# Design review: an antibody Fv against TfoX

The target is the bacterial competence protein TfoX, possibly a single domain of it. Its site is mostly helical, with hydrophobic side chains among largely acidic neighbours.

Target sequence: MKNLGPKSREWLASVGVHSWDDVARLGVVETYKMVKEAYPEKVTLNMLYGLQAGLLEIPWNELPQDIKDELKRQVEEM

Starting design: VH: DVKLQESGGGLVQPGGSLKLSCAASGFTFSSYAMSWVRQTPEKRLEWVAYISADGGKTYYPDTVKGRFTISRDNAKNTLYLQMNSLKEDTAMYYCARGLTPGVRALAMAVWGAGTTVTVSS VL: DIQMTQSPSSLSASLGGKVTITCKASQDINMYLAWYQHKPGKGPRLLIHYASTLRPGIPSRFSGSGSGRDYSFSISNLEPEDIATYYCLQFNDGYTFGGGTKLEIK

The two are predicted to dock like this:
């Protein structure tokens, strides 16, 4: 999984997520919630933004603010 | 192998109706927003309909609003375009998939080869 | 509605050369701009999204830049397979394609 560090890949693998297709199928918010539940003290909103940026194939620090804001809103709503 | 295949194009009289289909394979269809885009005889590309992944949101430009209806059957991996009251709608019609699942409309990354619609008396 | 003005409408250039195509939006589109290549008998091919991000498998001789209302697309080291029509697309609010640029190579 391109654009992810080894720790992030390890945490994703532990919840059954091994590819960007897995993330696309589950959805970014759902994937984030699964990993956050498994590693609540390790996983931050940076994982949420990194998952979306990875699907978009852009650097995580270039993820548009309107996308970040909507992702946060969806996490809080669900 | 990610693929989209349009069908249902043909010759139709002005005022007539036609329903296009787009068969999707090689990806999780229900995760992606879909669109119809047409290329006119003048070689302009025009977006004509958008539908969200779950089918809950649809959008159209004013040129086709009220005449065209986009729909999807996620169980059959199929996108549809119902076209009514046809007039200046001669074009090659493409179905297209959004770049990724996401929180907004995105560039269309996967396209079919198109199906031709000709409106002629 | 967002209008897109693409220039030029046609281009002729030599193999190995470089061309630049521009798109201007009627309002700020916040980098929500894509570039497509279109060849007869095929669907459009997404080359660049979010103004400057190359799709996987697209050669680095293709590039995009810009911000606000003004965006540019360039092809360097032109090859025969680059003969095509190129379109920009804004996707900030709805979808609007530019008018297209037909590229010929001599």
């Amino acid at each position: 999984m391109k654009n992810l560090g080894p720790k992030s890949r390890e945490w994703l693998a532990s919840v059954g997520v091994h590819s960007w297709d897995d993330v696309a199928r589950l959805g970014v918010v759902e994937t984030y919630k699964m990993v956050k539940e498994a590693y609540p003290e390790k996983v931050t909103l940076n994982m949420l933004y990194g998952l979306q940026a990875g699907l978009l194939e852009i650097p995580w620090n270039e993820l548009p603010q309107d996308i970040k804001d909507e992702l946060k809103r969806q996490v809080e709503e669900m | 192998d990610v693929k989209l295949q349009e069908s249902g194009g043909g010759l139709v009289q002005p005022g007539g109706s036609l329903k296009l289909s787009c068969a999707a394979s090689g990806f999780t269809f229900s995760s992606y927003a879909m669109s119809w885009v047409r290329q006119t005889p003048e070689k302009r590309l025009e977006w004509v309909a958008y539908i969200s992944a779950d089918g809950g949101k649809t959008y159209y430009p004013d040129t086709v609003k009220g005449r065209f209806t986009i729909s999807r059957d996620n169980a059959k991996n199929t996108l549809y375009l119902q076209m009514n009251s046809l007039k200046e709608d001669t074009a090659m019609y493409y179905c297209a998939r959004g770049l990724t699942p996401g929180v907004r409309a995105l560039a269309m990354a996967v396209w079919g080869a198109g199906t031709t619609v000709t409106v002629s008396s | 509605d967002i209008q897109m003005t693409q220039s030029p409408s046609s281009l002729s250039a030599s193999l190995g050369g470089k061309v630049t195509i521009t798109c201007k939006a009627s309002q700020d589109i916040n980098m929500y701009l894509a570039w497509y290549q279109h060849k007869p008998g095929k669907g459009p091919r997404l080359l660049i999204h979010y103004a400057s991000t190359l799709r996987p498998g697209i050669p680095s001789r293709f590039s995009g830049s810009g911000s606000g209302r003004d965006y540019s697309f360039s092809i360097s080291n032109l090859e025969p397979e680059d003969i095509a029509t190129y379109y920009c697309l804004q996707f900030n609010d709805g979808y609007t394609f530019g008018g297209g640029t037909k590229l010929e190579i001599k």

Numbering is sequential along each chain, with no antibody scheme. VH and VL mark the binder's residues. The structures, and every judgement of how a change affects binding, are computed rather than measured.

In the starting model, CDR-H3 lies against target Ala24, Leu55, Leu56 and the helix spanning Asp66 to Leu71. CDR-H1 meets target Ala24 and Arg25, while VL covers target Leu56 to Ile58, Pro64 and Asp66. Each design is made from and compared with the working design, meaning the best so far, initially the starting Fv.

## 1. VH p.Thr100Lys/p.Pro101Asn

Versus the working design, the VH p.Thr100Lys/p.Pro101Asn variant is probably a much weaker binder. VH Thr100 originally rests on target Leu55 and Leu56, and VH Pro101 on target Ala24. The variant cannot be placed reliably, so its contacts are unknown, but a charge and an amide seem poorly suited to this nonpolar surface.

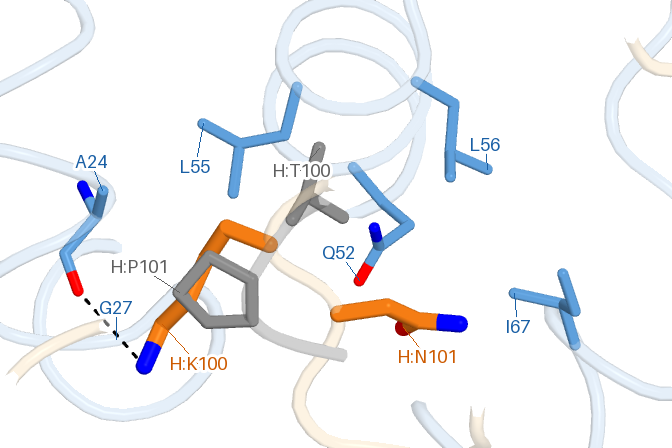
VH p.Thr100Lys/p.Pro101Asn near target Ala24, Leu55 and Leu56, with old side chains gray, new ones orange and target residues blue. Dashes in these pictures mark polar contacts in a single prediction; the text follows the consensus of the predictions, so the two can differ.

## 2. VH p.Ser31Ile/p.Pro101Gln

The VH p.Ser31Ile/p.Pro101Gln mutant should bind less avidly than the working design. VH Ser31 hydrogen-bonds to the backbone of target Ala24, the residue that VH Pro101 also meets. No dependable pose emerges, though isoleucine has no hydroxyl to offer and glutamine may loosen the loop.

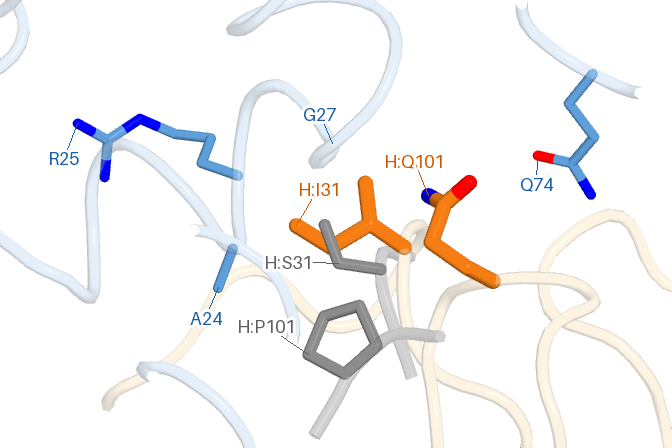
VH p.Ser31Ile/p.Pro101Gln laid onto the earlier pose, near target Ala24 and Arg25.

## 3. VH p.Val103Ile/VL p.Tyr32Phe

When introduced into this binder, VH p.Val103Ile/VL p.Tyr32Phe is predicted to impair binding severely. VH Val103 nestles against target Ile67, Glu70 and Leu71, while VL Tyr32 contacts target Pro64 and hydrogen-bonds to Asp66. The new arrangement is uncertain. Crowding by the added methyl, loss of the hydroxyl, or both could be responsible.

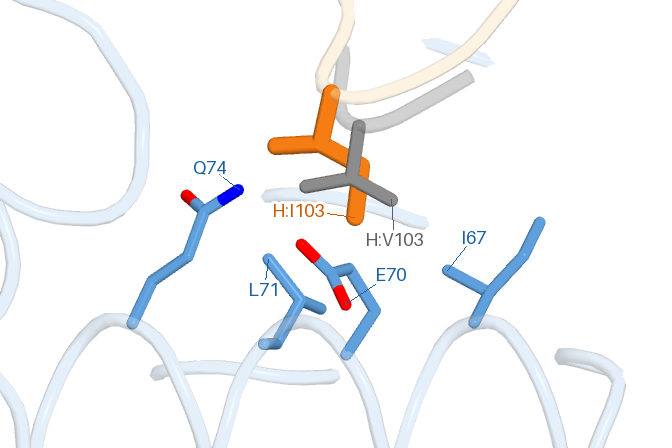
VH p.Val103Ile with target Ile67, Glu70 and Leu71.

## 4. VH p.Arg104His/VL p.Asn92Tyr

VH p.Arg104His/VL p.Asn92Tyr is likely to be highly detrimental relative to the working design. VH Arg104 forms a salt bridge with target Asp66 and leans on Ile67, whereas VL Asn92 has no stable target contact. The variant's placement is unresolved, but a shorter, mostly neutral histidine is unlikely to keep the bridge.

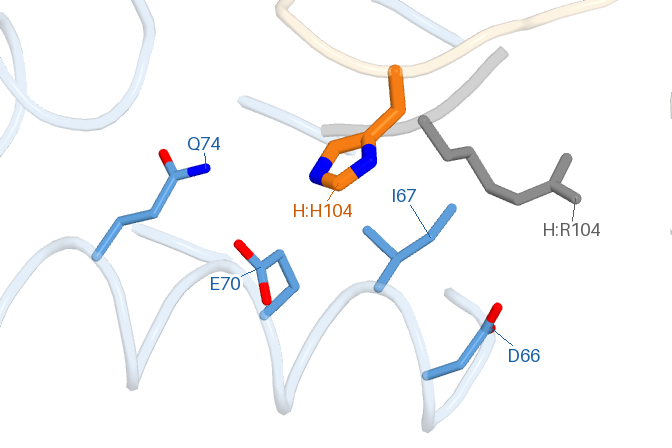
VH p.Arg104His laid onto the earlier pose, near target Asp66 and Ile67.

## 5. VH p.Asp54Ser/p.Arg104Asn

When you put VH p.Asp54Ser/p.Arg104Asn into the binder, predicted affinity falls sharply. VH Asp54 has no consistent partner on the target, so suspicion falls on losing the arginine's charge beside target Asp66 and its reach to Ile67. With paired changes and no trustworthy pose, that remains an inference.

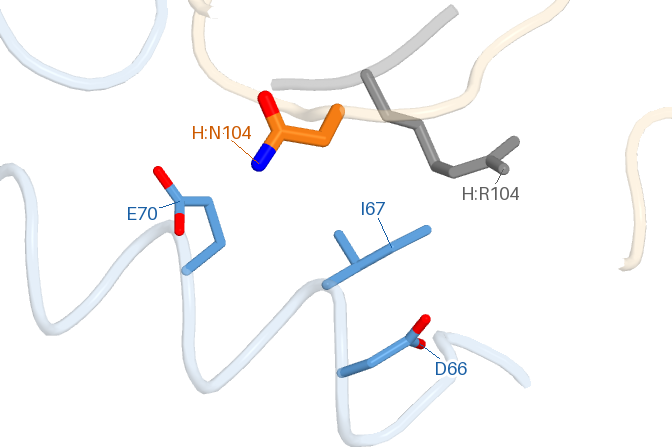
VH p.Arg104Asn with target Asp66, Ile67 and Glu70.

## 6. VH p.Thr28Lys/p.Pro101Leu

Against the working design, the VH p.Thr28Lys/p.Pro101Leu variant is probably far weaker. VH Thr28 lies against target Arg25, which could repel a lysine. Leucine keeps VH position 101 nonpolar but gives up proline's backbone constraint. The modelled complex is too uncertain to confirm either explanation.

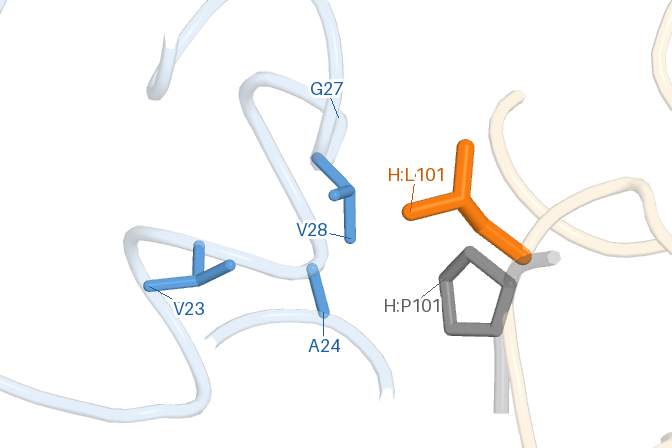
VH p.Pro101Leu laid onto the earlier pose, near target Val23 and Ala24.

## 7. VH p.Pro101Ile/VL p.Tyr50Lys

The VH p.Pro101Ile/VL p.Tyr50Lys mutant should bind much less avidly than the working design. Both original residues present rings, VH Pro101 to target Ala24 and VL Tyr50 to target Pro64. New contacts cannot be assigned, but lysine plausibly makes a poor substitute for an aromatic surface against proline.

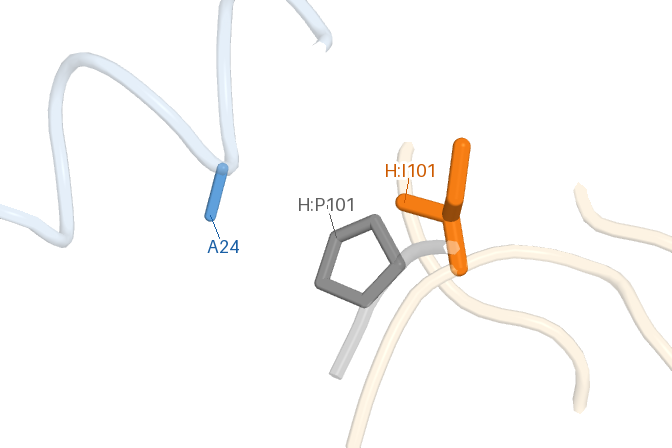
VH p.Pro101Ile laid onto the earlier pose, near target Ala24.

## 8. VH p.Leu99Ile/p.Gly102Asn

Introducing VH p.Leu99Ile/p.Gly102Asn is expected to impair binding. VH Leu99 only grazes target Leu56, as VH Gly102 does target Gln52, and the variant has no reliable placement. These contacts do not explain the loss, which may come from altered loop shape.

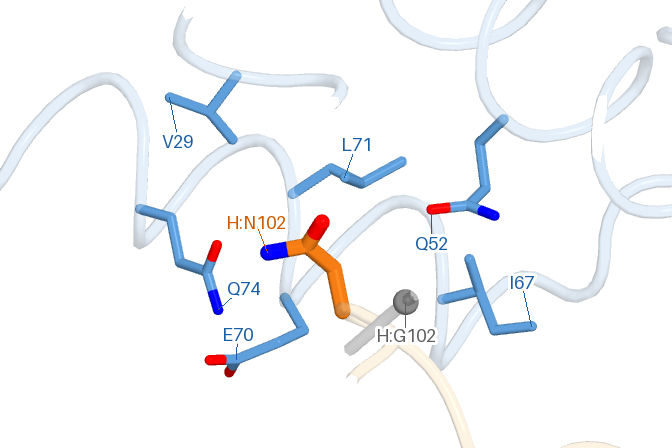
VH p.Gly102Asn laid onto the earlier pose, near target Gln52, Ile67 and Leu71.

## 9. VH p.Pro101Met/p.Arg104Phe

Relative to the working design, VH p.Pro101Met/p.Arg104Phe is likely to be very harmful to binding. It removes both the proline at target Ala24 and the charge paired with target Asp66. Where the replacements settle is unclear, but their hydrophobic bulk apparently does not compensate.

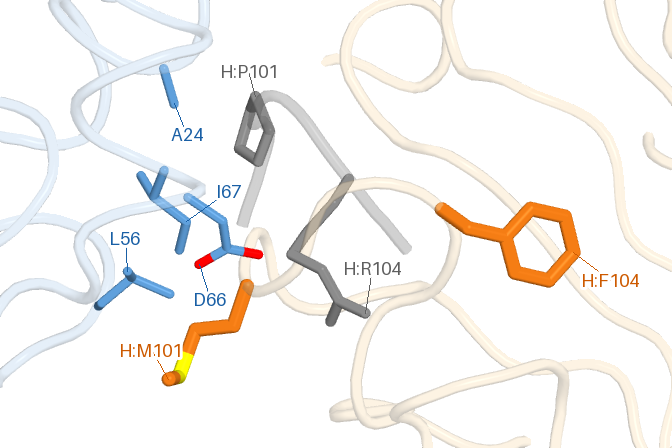
VH p.Pro101Met/p.Arg104Phe laid onto the earlier pose, near target Ala24, Asp66 and Ile67.

## 10. VH p.Thr28Asp/p.Arg104Phe

When you put VH p.Thr28Asp/p.Arg104Phe into the binder, computed affinity drops steeply. Aspartate could in principle pair with target Arg25, which the threonine contacts, but no credible pose shows this. Phenylalanine again cannot form the salt bridge to target Asp66, which may outweigh any gain.

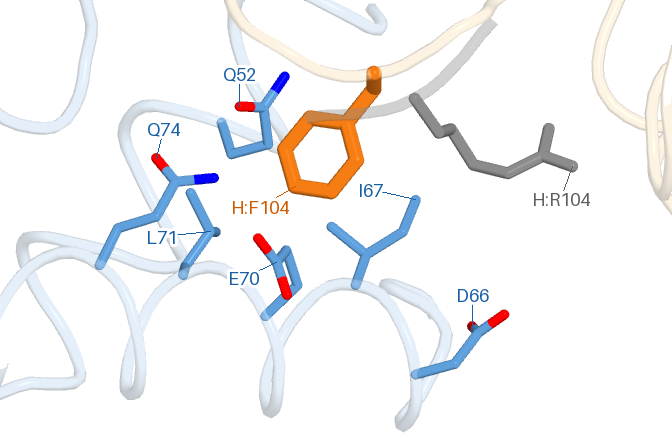
VH p.Arg104Phe with target Asp66, Ile67 and Glu70.

## 11. VH p.Thr100Val/p.Gly102Phe

Versus the working design, the VH p.Thr100Val/p.Gly102Phe variant is probably much the weaker binder. Valine resembles the threonine lying on target Leu55 and Leu56 but lacks its hydroxyl. Phenylalanine adds a large ring where glycine just reaches target Gln52. Either could disturb the loop, whose bound position is now undetermined.

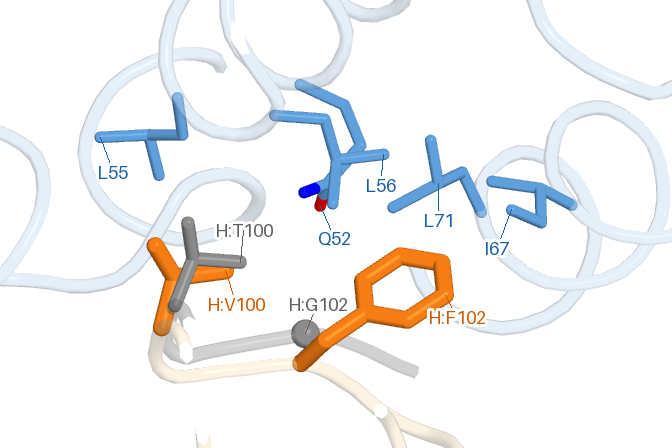
VH p.Thr100Val/p.Gly102Phe with target Gln52, Leu55 and Leu56.

## 12. VH p.Ser31Ala/p.Leu106Phe

The VH p.Ser31Ala/p.Leu106Phe mutant should bind more avidly than the working design. VH Ala31 loses serine's hydrogen bond and only brushes target Ala24 and Arg25. VH Phe106 keeps leucine's contact with target Leu56 and extends to Ile67. Spanning these hydrophobic residues may explain the gain, although neither change is tested alone. Both carry forward into the new working design.

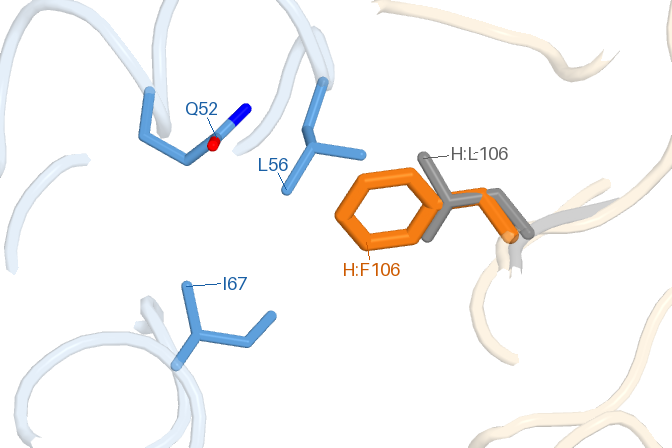
VH p.Leu106Phe with target Gln52, Leu56 and Ile67.

## 13. VH p.Gly102Ala/p.Phe106Leu

Introduced into this binder, VH p.Gly102Ala/p.Phe106Leu is predicted to impair binding. VH Ala102 loses glycine's faint contact with target Gln52. VH Leu106 no longer reaches target Ile67 and only skims Leu56. This supports a role for the aromatic ring, though the added methyl at VH position 102 may also carry a cost.

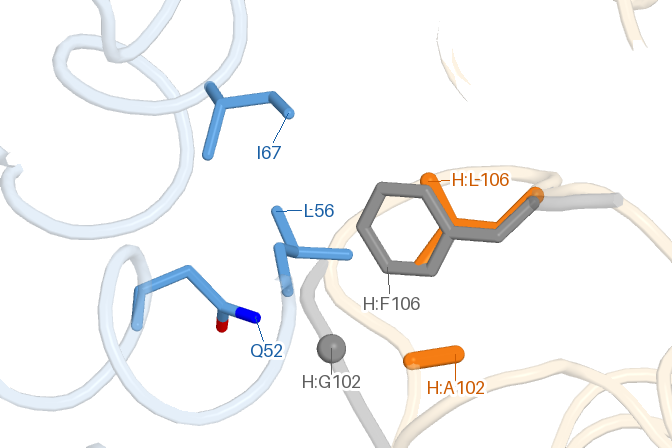
VH p.Gly102Ala/p.Phe106Leu with target Gln52, Leu56 and Ile67.

## 14. VH p.Pro101Trp/VL p.Arg55His

VH p.Pro101Trp/VL p.Arg55His is likely to be strongly detrimental. In the working design, VH Pro101 rests on target Ala24 and hydrogen-bonds through its backbone to target Gln52, while VL Arg55 forms a salt bridge with target Glu57. The variant gives no convincing pose. Tryptophan may distort the loop, and histidine probably forfeits the bridge.

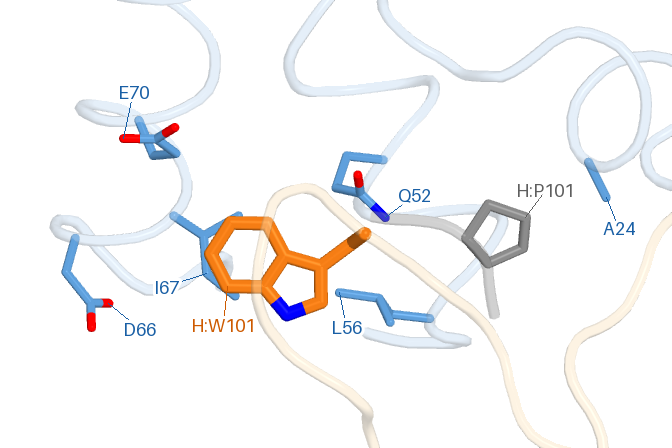
VH p.Pro101Trp with target Ala24, Gln52 and Leu56.

## 15. VH p.Pro101Ala/VL p.Tyr50Asn

When you put VH p.Pro101Ala/VL p.Tyr50Asn into the binder, modelled affinity falls. VH Ala101 loses the contact with target Ala24, and the hydrogen bond to Gln52 dwindles to a light touch. VL Asn50 scarcely reaches target Ile58 and Pro64, whereas tyrosine sits against Pro64. Both smaller residues appear to leave useful surface uncovered.

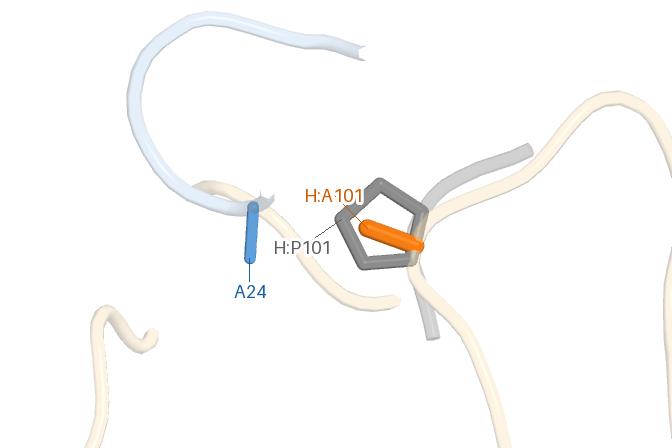
VH p.Pro101Ala with target Ala24.

## 16. VH p.Phe106Tyr/VL p.Thr53Ile

Versus the working design, the VH p.Phe106Tyr/VL p.Thr53Ile variant is probably a far stronger binder. VH Tyr106 stays on target Leu56 but gives up Ile67. VL Ile53 keeps threonine's contact with target Ile58, plausibly as a better hydrophobic match. Elsewhere, VH Pro101 takes over target Leu55 from VH Thr100, and VH Val103 gains contact with target Gln52. CDR-H3 may therefore sit better, but the contacts do not fully explain so large a gain, and neither change can be credited alone. Both are kept.

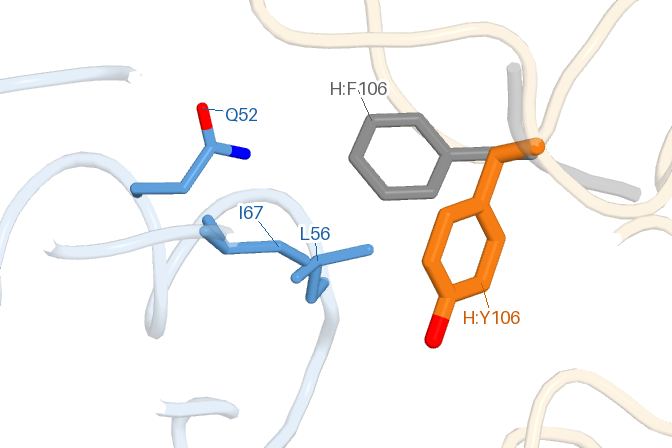
VH p.Phe106Tyr with target Gln52, Leu56 and Ile67.

## Assessment

Design 16 is the best overall and is predicted to bind far better than the start, with moderate confidence in its modelled interface. It carries VH p.Ser31Ala/p.Leu106Tyr and VL p.Thr53Ile.

Final design: VH: DVKLQESGGGLVQPGGSLKLSCAASGFTFSAYAMSWVRQTPEKRLEWVAYISADGGKTYYPDTVKGRFTISRDNAKNTLYLQMNSLKEDTAMYYCARGLTPGVRAYAMAVWGAGTTVTVSS VL: DIQMTQSPSSLSASLGGKVTITCKASQDINMYLAWYQHKPGKGPRLLIHYASILRPGIPSRFSGSGSGRDYSFSISNLEPEDIATYYCLQFNDGYTFGGGTKLEIK

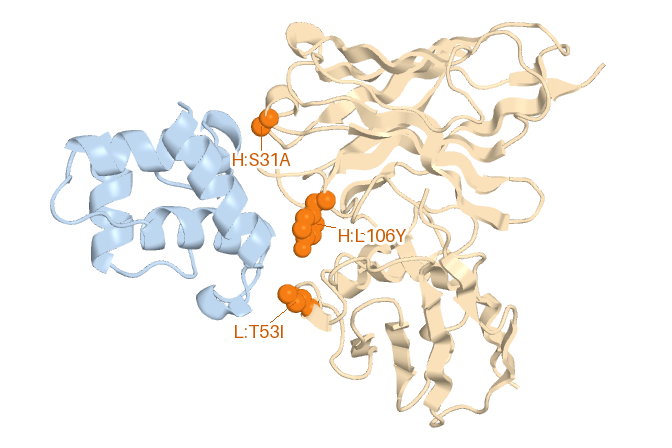
The final complex, with the target pale blue, the binder pale orange and side chains that differ from the start as orange spheres.

Every design pairs changes, so preferences at single positions are inferred. The predictions favor an aromatic residue at VH position 106 over target Leu56, best as tyrosine combined with VL Ile53 against target Ile58. Alanine is acceptable at VH position 31.

They also favor preserving the centre of CDR-H3. In the final model, polar VH Thr100 hydrogen-bonds to target Gln52, rigid VH Pro101 covers target Ala24 and Leu55, and compact VH Val103 fits against target Gln52, Ile67, Glu70 and Leu71. VH Arg104 retains its contact with target Ile67 but not the starting salt bridge, so its length may matter as well as its charge. Around this core, the favored design pairs VL Tyr32 with target Asp66, VL Tyr50 with target Pro64 and positive VL Arg55 with target Glu57.

The predictions argue against replacing VH Pro101 or Arg104, adding a side chain at VH Gly102, or removing the ring of VL Tyr50. Even conservative changes at VH Thr100, VH Val103 and VL Tyr32 appear only in designs expected to bind much more weakly.